Interviewer: How does an antibody grip a surface that mixes charged side chains, small hydrophobic patches and a glycine-rich tail with little to hold? That is the problem posed by the bacterial molybdopterin synthase sulfur carrier subunit.

The target sequence is: MNNTVTLRYFAQLAEQRGCHTEQVELHPGQRAEELYRQLQQRYRFSLDQEILRPAVNGVYTTWDQELQAGDEIAFIPPVAGG

The starting antibody Fv is: VH: QVQLQESGPGLVKPSETLSLTCTVSGGSISNPNADWGWIRQPPGKGLEWIGSINASRTTRYNPSLKSRVTISVDTSKNQFSLKMNSMTAADTAVYYCARYELKIYFDPDKVTIEQGEYWGQGTLVTVSS VL: QSALTQPPSVSGAPGQRVAISCTGSSALIGPGNYVHWYQQLPRTAPKLLIYGNSNRASGVPDRFSGSQSGTSASLVITGLQPEDEADYFCQSSEIKIAYVVFGTGTKVTVL

Predicted structure:
Amino acid sequence: MNNTVTLRYFAQLAEQRGCHTEQVELHPGQRAEELYRQLQQRYRFSLDQEILRPAVNGVYTTWDQELQAGDEIAFIPPVAGG
Amino acid sequence: QVQLQESGPGLVKPSETLSLTCTVSGGSISNPNADWGWIRQPPGKGLEWIGSINASRTTRYNPSLKSRVTISVDTSKNQFSLKMNSMTAADTAVYYCARYELKIYFDPDKVTIEQGEYWGQGTLVTVSS
Amino acid sequence: QSALTQPPSVSGAPGQRVAISCTGSSALIGPGNYVHWYQQLPRTAPKLLIYGNSNRASGVPDRFSGSQSGTSASLVITGLQPEDEADYFCQSSEIKIAYVVFGTGTKVTVL
Repeated sequence: MNNTVTLRYFAQLAEQRGCHTEQVELHPGQRAEELYRQLQQRYRFSLDQEILRPAVNGVYTTWDQELQAGDEIAFIPPVAGG
Repeated sequence: QVQLQESGPGLVKPSETLSLTCTVSGGSISNPNADWGWIRQPPGKGLEWIGSINASRTTRYNPSLKSRVTISVDTSKNQFSLKMNSMTAADTAVYYCARYELKIYFDPDKVTIEQGEYWGQGTLVTVSS
Repeated sequence: QSALTQPPSVSGAPGQRVAISCTGSSALIGPGNYVHWYQQLPRTAPKLLIYGNSNRASGVPDRFSGSQSGTSASLVITGLQPEDEADYFCQSSEIKIAYVVFGTGTKVTVL
């Protein structure tokens, strides 16, 4: 059973991580906020969650979104218009 | 094709409250990848962002205006609105509503973002006695 | 209050190249804090031209290009045409609270 999500790194996060995509283990009930904090601490991402927006499977969501195995998740910095 | 139309008074007295409404057609105010914003431009001057609201009803405001601005959504009318208290002559401007749309593509080796936007034609609001 | 500074005006003859700078603090321009560009034709609403430093919005000709380096961004117009006569604004977001800041604006005149 594959309990992983696919990280899709964009912009500075891709630069800081050194890749555009990776599989990451999903913990039971893990939310987008918890996953980002884990990755930020591990890879020393410079962007705080307050300026990012999570997107799951190409759709903006909220930080309390519970993730599912097989989800593709990205963290999007401010776009035009905020 | 999405269209935006501002409506509201063209003249507001000093110290009173401005109320503007933006009516959205050709698309849903509830689109999760769309943000809805208000921007103003004093005659002959630059653009000033007022604030925005997203599908989750999260608002963001220009810090210099935050104490007197409220942006809200009425999904039953497919509209979003601006309320600005305590108007002064310095608030005379063309007020625009705008929709920011985001398309996110997960290609095999990268994330690609396409951004589109739509603006209303603007409405002049004059603050005068 | 944070500002994005642009030259008040630039000009060029048809077919020439013009460049518009946009400078700001590291809170406004830098890694992960992208610059966007708007074109505003006379008596019209602004139109998104470039987003994410260098991506052209739909329908924007390839003679428009954007770039970012350090705390500066640049919009370049090559093959300048009479219809490019407009005001141009850069835009970014302040990184702590993600509020939107527009640049001071640049009038492009086609001679």

Designer: Its heavy and light chains have to complement both side chains and exposed backbone. Every structure and outcome here is computed from modelled interfaces, and none is measured. Numbering runs sequentially along each chain, and each step is compared with the baseline, the best design so far.

Interviewer: Take heavy D35->W. The aspartate, in CDR-H1, forms a salt bridge with target R53.

Designer: The modelled interface deteriorates sharply, and no reliable pose emerges. Tryptophan removes the charge pairing and adds bulk, either of which could be responsible.

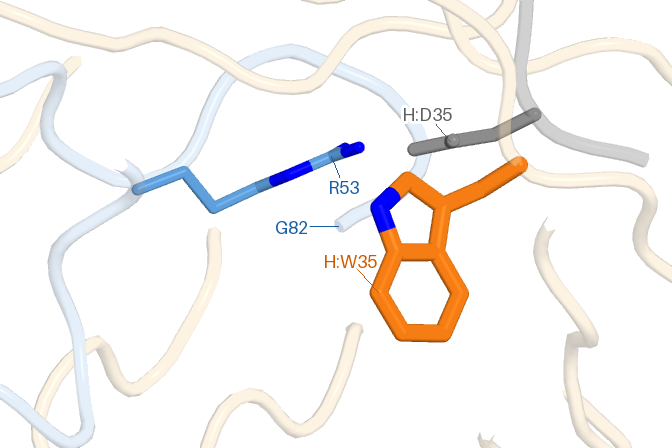
Heavy D35->W beside target R53 and G82, with the old side chain gray, the new one orange and the target blue. Dashes in these pictures mark polar contacts in a single prediction; the text follows the consensus of the predictions, so the two can differ.

Interviewer: What about heavy Y100->F + heavy F106->E + light K96->T? Y100 rests on target G81, F106 lies across target R8, N57, G58, E72 and A74, and K96 grazes target E50 and I51.

Designer: The set is predicted to destabilize the complex severely, leaving the binding mode uncertain. Swapping a broadly packed ring for an acid near target E72 is a plausible cause, though the edits cannot be separated.

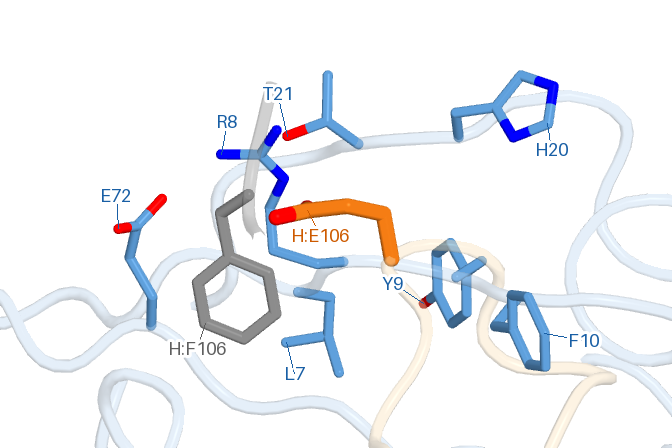
Heavy F106->E with nearby target residues, including R8, F10 and E72.

Interviewer: And heavy P108->S? This CDR-H3 proline only brushes target R8 and T21.

Designer: The modelled interface is essentially unchanged. Serine still brushes R8, while a few contacts shift around target V79 and A80. The proline seems to contribute little, and the baseline stays.

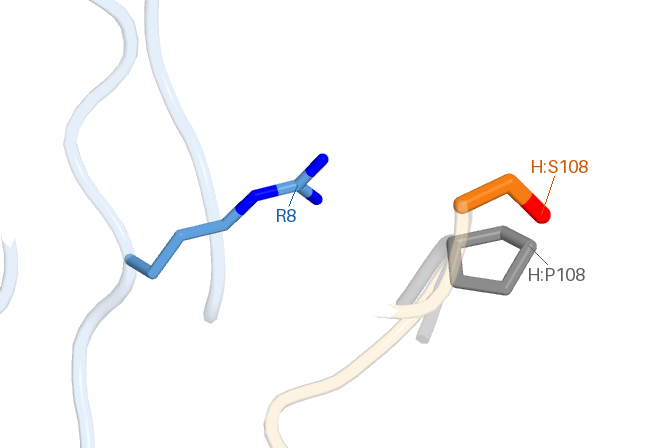
Heavy P108->S beside target R8.

Interviewer: Consider heavy N33->L + heavy D35->Q + light P31->N. N33 hydrogen-bonds to the backbone of target G58 and Y60, D35 pairs with target R53, and P31 skims target Q12 and L47.

Designer: That is predicted to destabilize the complex greatly, with no dependable pose. Leucine's side chain cannot hydrogen-bond and glutamine has no charge, so CDR-H1 may lose its polar anchors together.

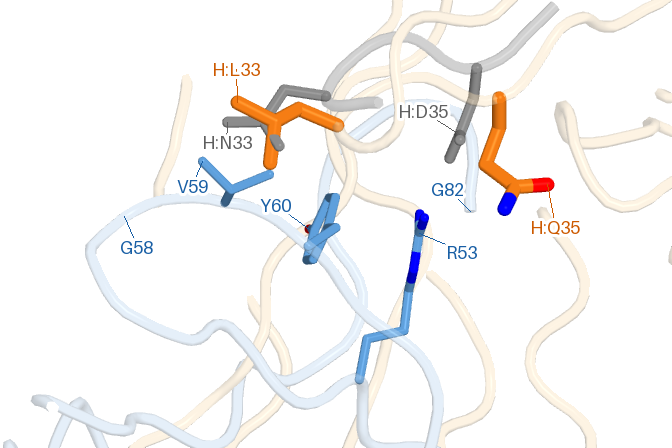
Heavy N33->L + heavy D35->Q with target R53, G58, V59, Y60 and G82.

Interviewer: How about heavy D107->W + heavy P108->W + light Y34->S? The backbone of D107 hydrogen-bonds to target R8, P108 lies at the fringe, and Y34 contacts target F10 and A11.

Designer: The modelled interface deteriorates badly, and the antibody has no clear placement. Adjacent tryptophans might distort CDR-H3, while serine gives up aromatic packing.

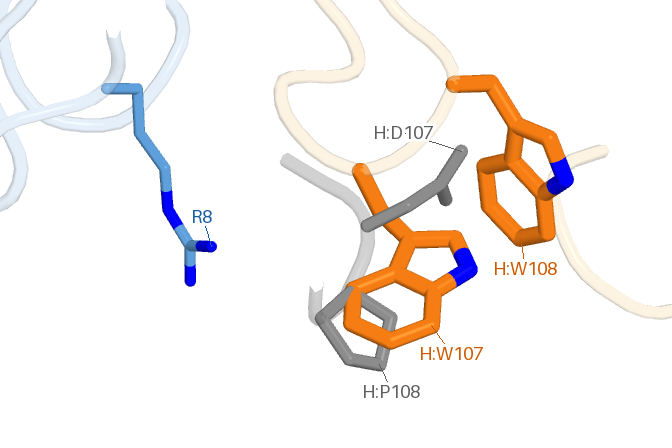
Heavy D107->W + heavy P108->W beside target R8.

Interviewer: Heavy L102->R changes a CDR-H3 leucine that sits against target Y60 and V79.

Designer: A large destabilization is predicted, without a trustworthy pose. A positive charge probably suits this hydrophobic patch poorly, especially with target R53 nearby.

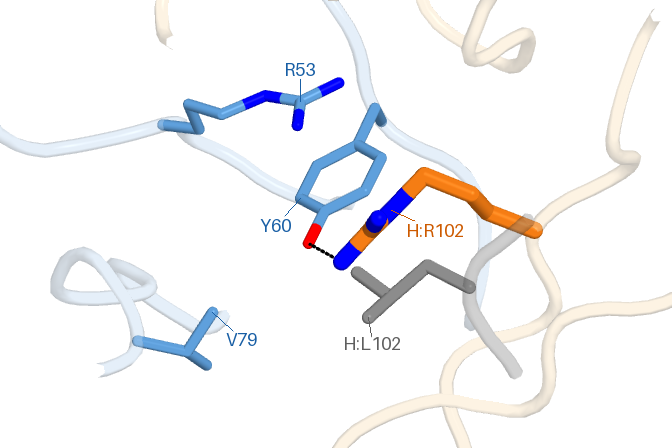
Heavy L102->R with target R53, Y60 and V79.

Interviewer: What of heavy N33->S + heavy F106->S + light H36->Y? N33 bonds to the target backbone and F106 covers the patch around target A74. H36 touches target V79 and A80, hydrogen-bonding to the latter's backbone.

Designer: The modelled interface deteriorates steeply, and the pose is unresolved. The serines likely sacrifice reach and packing area, but no single edit can take the blame.

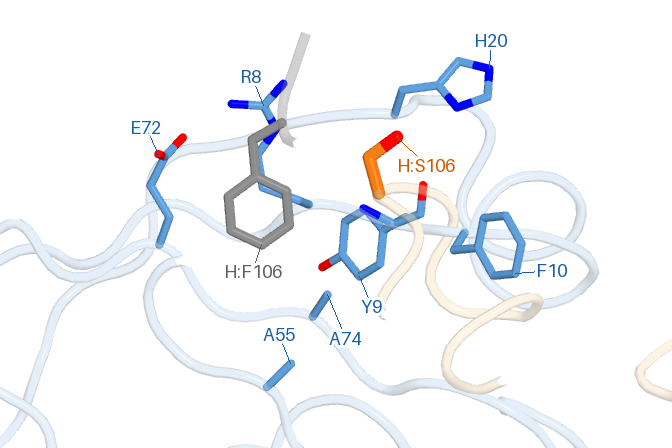
Heavy F106->S with nearby target residues, including R8, E72 and A74.

Interviewer: Now light S93->V. This CDR-L3 serine contacts target P78.

Designer: It is predicted to stabilize the complex, and becomes the baseline. Valine reaches target P78, V79 and A80, a nonpolar stretch that presumably prefers methyl groups to a hydroxyl. Light Y34 and H36 also gain interactions with V79, while heavy L102 and Q115 lose some to the tail.

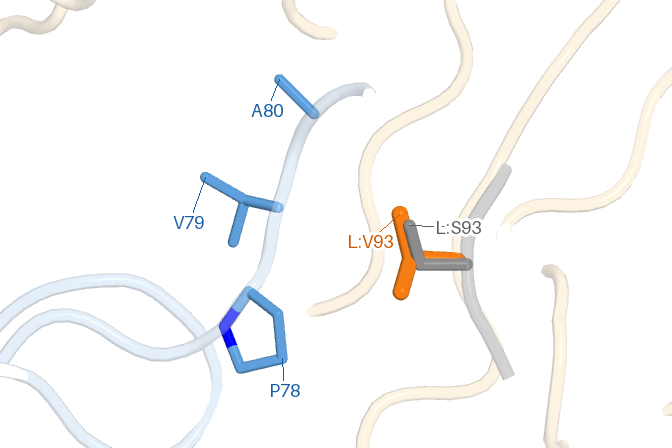
Light S93->V with target P78, V79 and A80.

Interviewer: And heavy R60->H? The arginine, in CDR-H2, makes glancing contact with target E50, I51 and G82.

Designer: The modelled interface improves, so histidine is carried forward. It merely grazes I51, and elsewhere heavy V111 gains contact with target H20. These contacts do not really explain the gain.

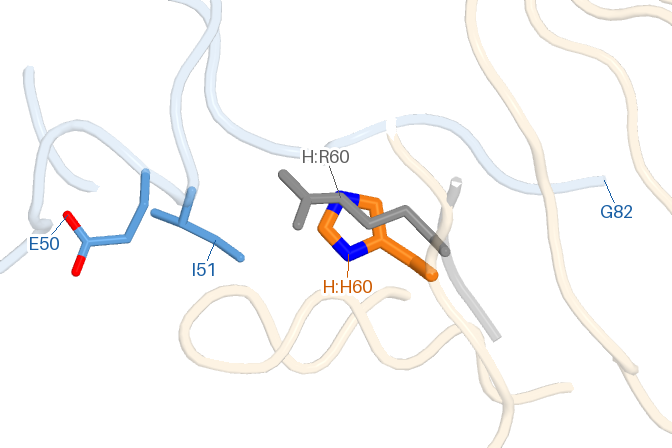
Heavy R60->H with target E50, I51 and G82.

Interviewer: Take heavy N31->D + heavy L102->Y + heavy D107->G. In this baseline, N31 has no steady partner, L102 leans on target Y60, and D107 just brushes target R8.

Designer: Together they are predicted to stabilize the complex, and all join the baseline. Y102 spans target Y60 and V79, the G107 backbone hydrogen-bonds to R8, and D31 stays off the target. Heavy W49 gains a bond to the backbone of target G81, though light G32 loses one to target Q12. A broader ring and a more flexible loop may both help, but the credit belongs to the set.

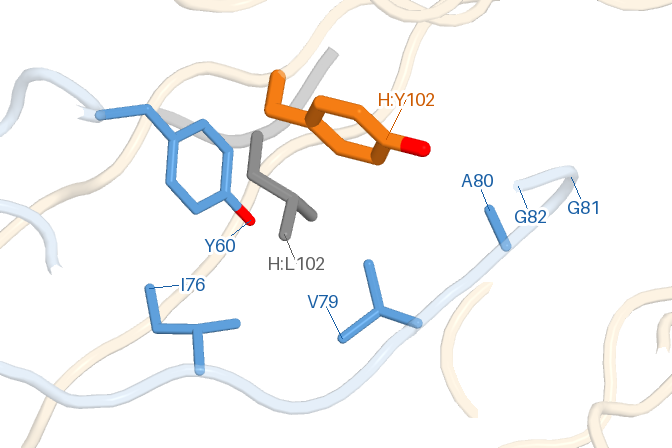
Heavy L102->Y with target Y60, I76 and tail residues V79 to G82.

Interviewer: What does heavy Y102->M do, replacing that ring between target Y60 and V79?

Designer: The modelled interface deteriorates, so tyrosine stays. Methionine keeps V79 and makes a backbone hydrogen bond to Y60, but stops packing against it. Heavy N33 also loses its bonds to the target backbone. The rigid ring may help seat neighbouring CDR-H1 in a way that a flexible side chain cannot.

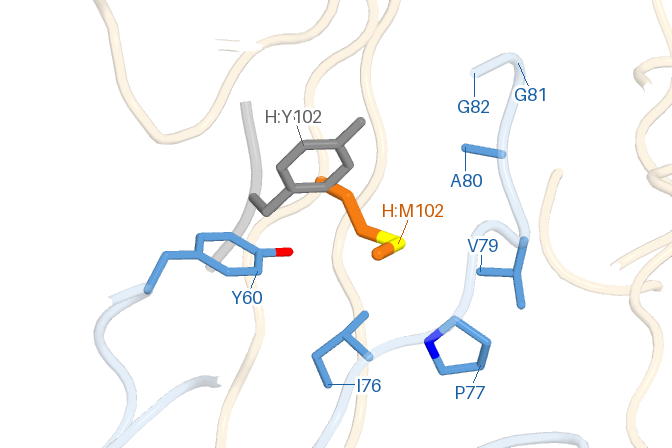
Heavy Y102->M with nearby target residues, including Y60, I76 and V79.

Interviewer: Consider heavy F106->Y + heavy K110->I + heavy Q115->V. F106 covers its patch around target A74, K110 rests against target H20, and Q115 skims target V79 and A80.

Designer: They are predicted to destabilize the complex greatly, and no convincing pose remains. The added hydroxyl may fit poorly, or the branched residues may reshape CDR-H3. This step cannot tell which.

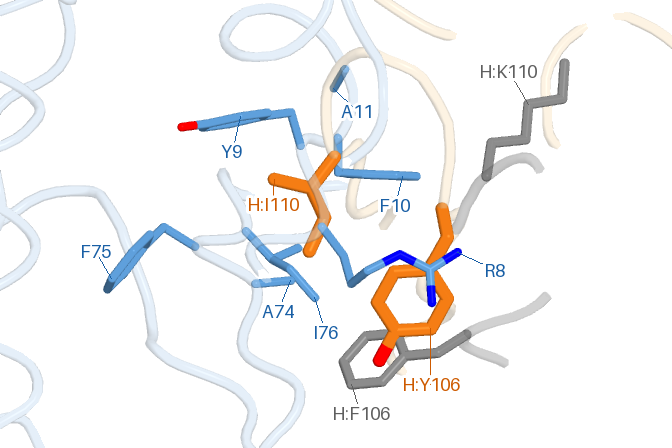
Heavy F106->Y + heavy K110->I with nearby target residues, including R8, F10, A74 and I76.

Interviewer: And heavy Q115->H alone, given that light contact with target V79 and A80?

Designer: The modelled interface deteriorates sharply. Histidine finds no lasting partner, heavy P32 loses target V59, heavy N33 loses its bond to target G58, and light I95 loses target P77. Such scattered losses suggest that glutamine supports the loop arrangement, although its own contacts do not show how.

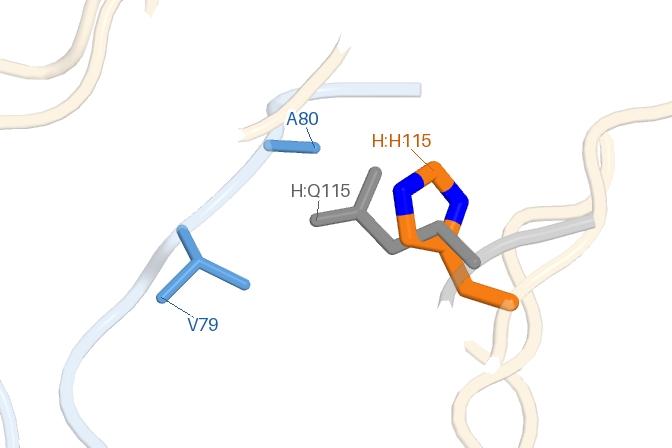
Heavy Q115->H beside target V79 and A80.

Interviewer: How about light G32->H + light V93->F + light K96->R? G32 grazes target A11, Q12 and E15, V93 contacts target P78 and A80, and K96 brushes target S46, L47 and I51.

Designer: Predicted stability is about level, and the baseline stands. H32 meets Q12 and hydrogen-bonds to E15, F93 lies on P78 and V79, and R96 stays peripheral. However, light Y34 loses target F10 and light Q91 loses its bond to A80, so gains and losses may cancel.

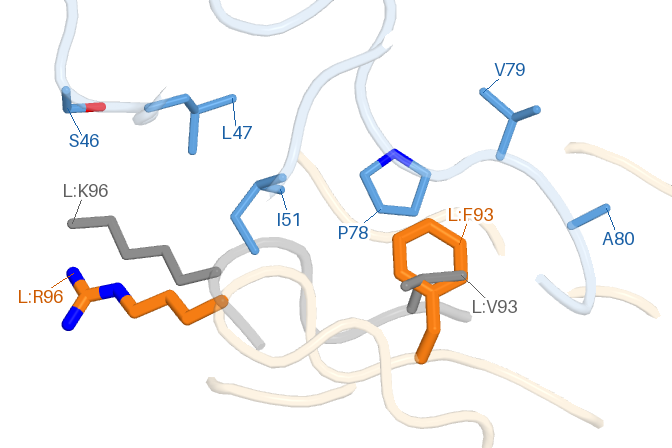
Light V93->F + light K96->R with target S46, L47, I51, P78, V79 and A80.

Interviewer: What about heavy H60->Y + heavy F106->R + light H36->W? H60 skims target E50 and G82, and F106 spans its usual patch. H36 bonds to the backbone of target V79 and touches A80.

Designer: The prediction is a large destabilization. R106 forms a salt bridge with target E72 and keeps N57, but gives up R8, G58 and A74. W36 contacts the tail without the hydrogen bond, and heavy Y60 remains marginal. The new charge pair apparently cannot offset the combined losses.

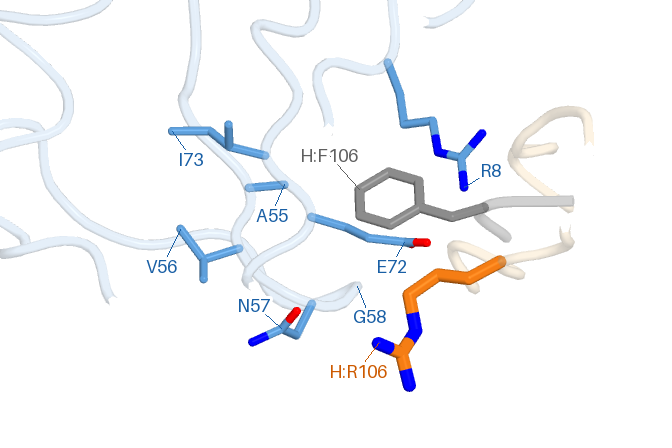
Heavy F106->R with nearby target residues, including R8, N57, G58 and E72.

Interviewer: Take heavy N33->R, where asparagine hydrogen-bonds to the backbone of target G58 and Y60.

Designer: The modelled interface deteriorates greatly. Arginine only grazes Y60, and despite new contacts elsewhere, heavy P32 loses target V59 and heavy Y102 loses target Y60. Asparagine's short amide probably matches this backbone in both reach and bonding geometry.

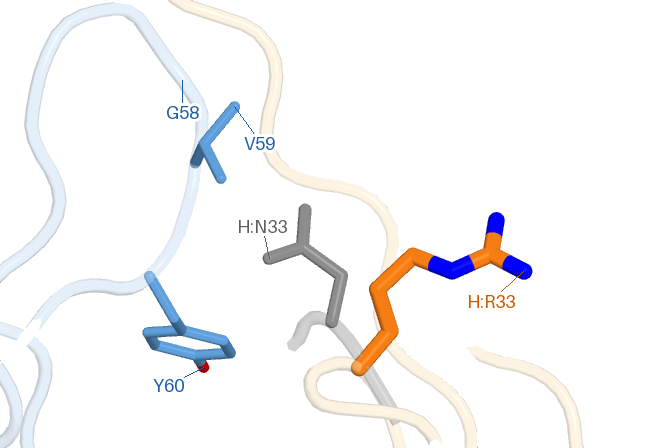
Heavy N33->R with target G58, V59 and Y60.

Interviewer: And light I95->L? This CDR-L3 isoleucine sits against target L47 and P77.

Designer: The modelled interface holds steady, so isoleucine stays. Leucine keeps both partners and adds target Q12 and P78, without a net gain. Either aliphatic shape seems acceptable.

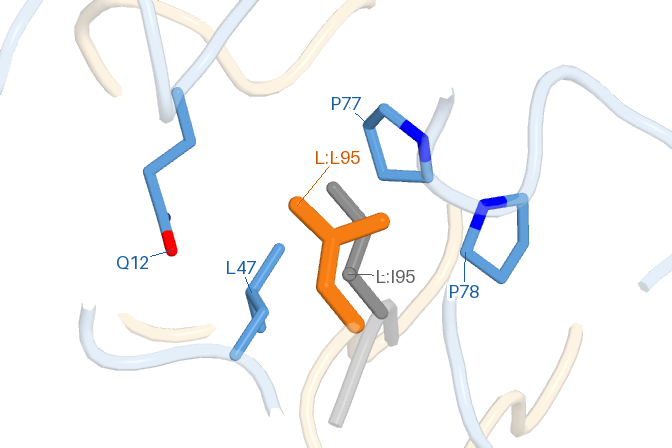
Light I95->L with target Q12, L47, P77 and P78.

Interviewer: Which design comes out best overall?

Designer: The one carrying heavy N31->D + heavy R60->H + heavy L102->Y + heavy D107->G + light S93->V. Its modelled interface improves greatly over the start, and its pose is predicted with confidence.

Its sequence is: VH: QVQLQESGPGLVKPSETLSLTCTVSGGSISDPNADWGWIRQPPGKGLEWIGSINASRTTHYNPSLKSRVTISVDTSKNQFSLKMNSMTAADTAVYYCARYEYKIYFGPDKVTIEQGEYWGQGTLVTVSS VL: QSALTQPPSVSGAPGQRVAISCTGSSALIGPGNYVHWYQQLPRTAPKLLIYGNSNRASGVPDRFSGSQSGTSASLVITGLQPEDEADYFCQSVEIKIAYVVFGTGTKVTVL

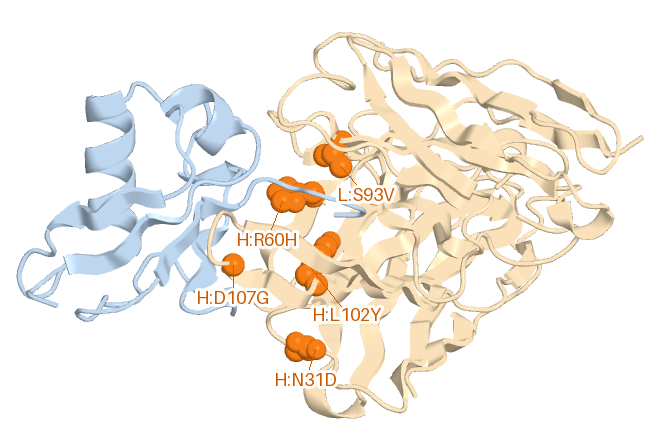
The whole final complex, with the target pale blue, the binder pale orange and side chains that differ from the start as orange spheres.

Interviewer: So what does this target want from a binder?

Designer: The predictions favor short polar anchors beside hydrophobic packing. The anchors are an acid at heavy 35 for target R53 and asparagine at heavy 33 for the backbone of target G58 and Y60. Tyrosine at heavy 102 bridges target Y60 and V79. Phenylalanine at heavy 106 covers the patch around target A74, though its replacements appear only alongside other edits.

Along the target's tail, the predictions favor nonpolar side chains at light 93 and 95, with light H36, light Q91 and heavy W49 bonding to the backbone. They also favor histidine over arginine at heavy 60 and keeping glutamine at heavy 115, however slight their contacts. They disfavor tryptophan at heavy 35, arginine at heavy 33 or 102, and new contacts that come at the expense of established ones.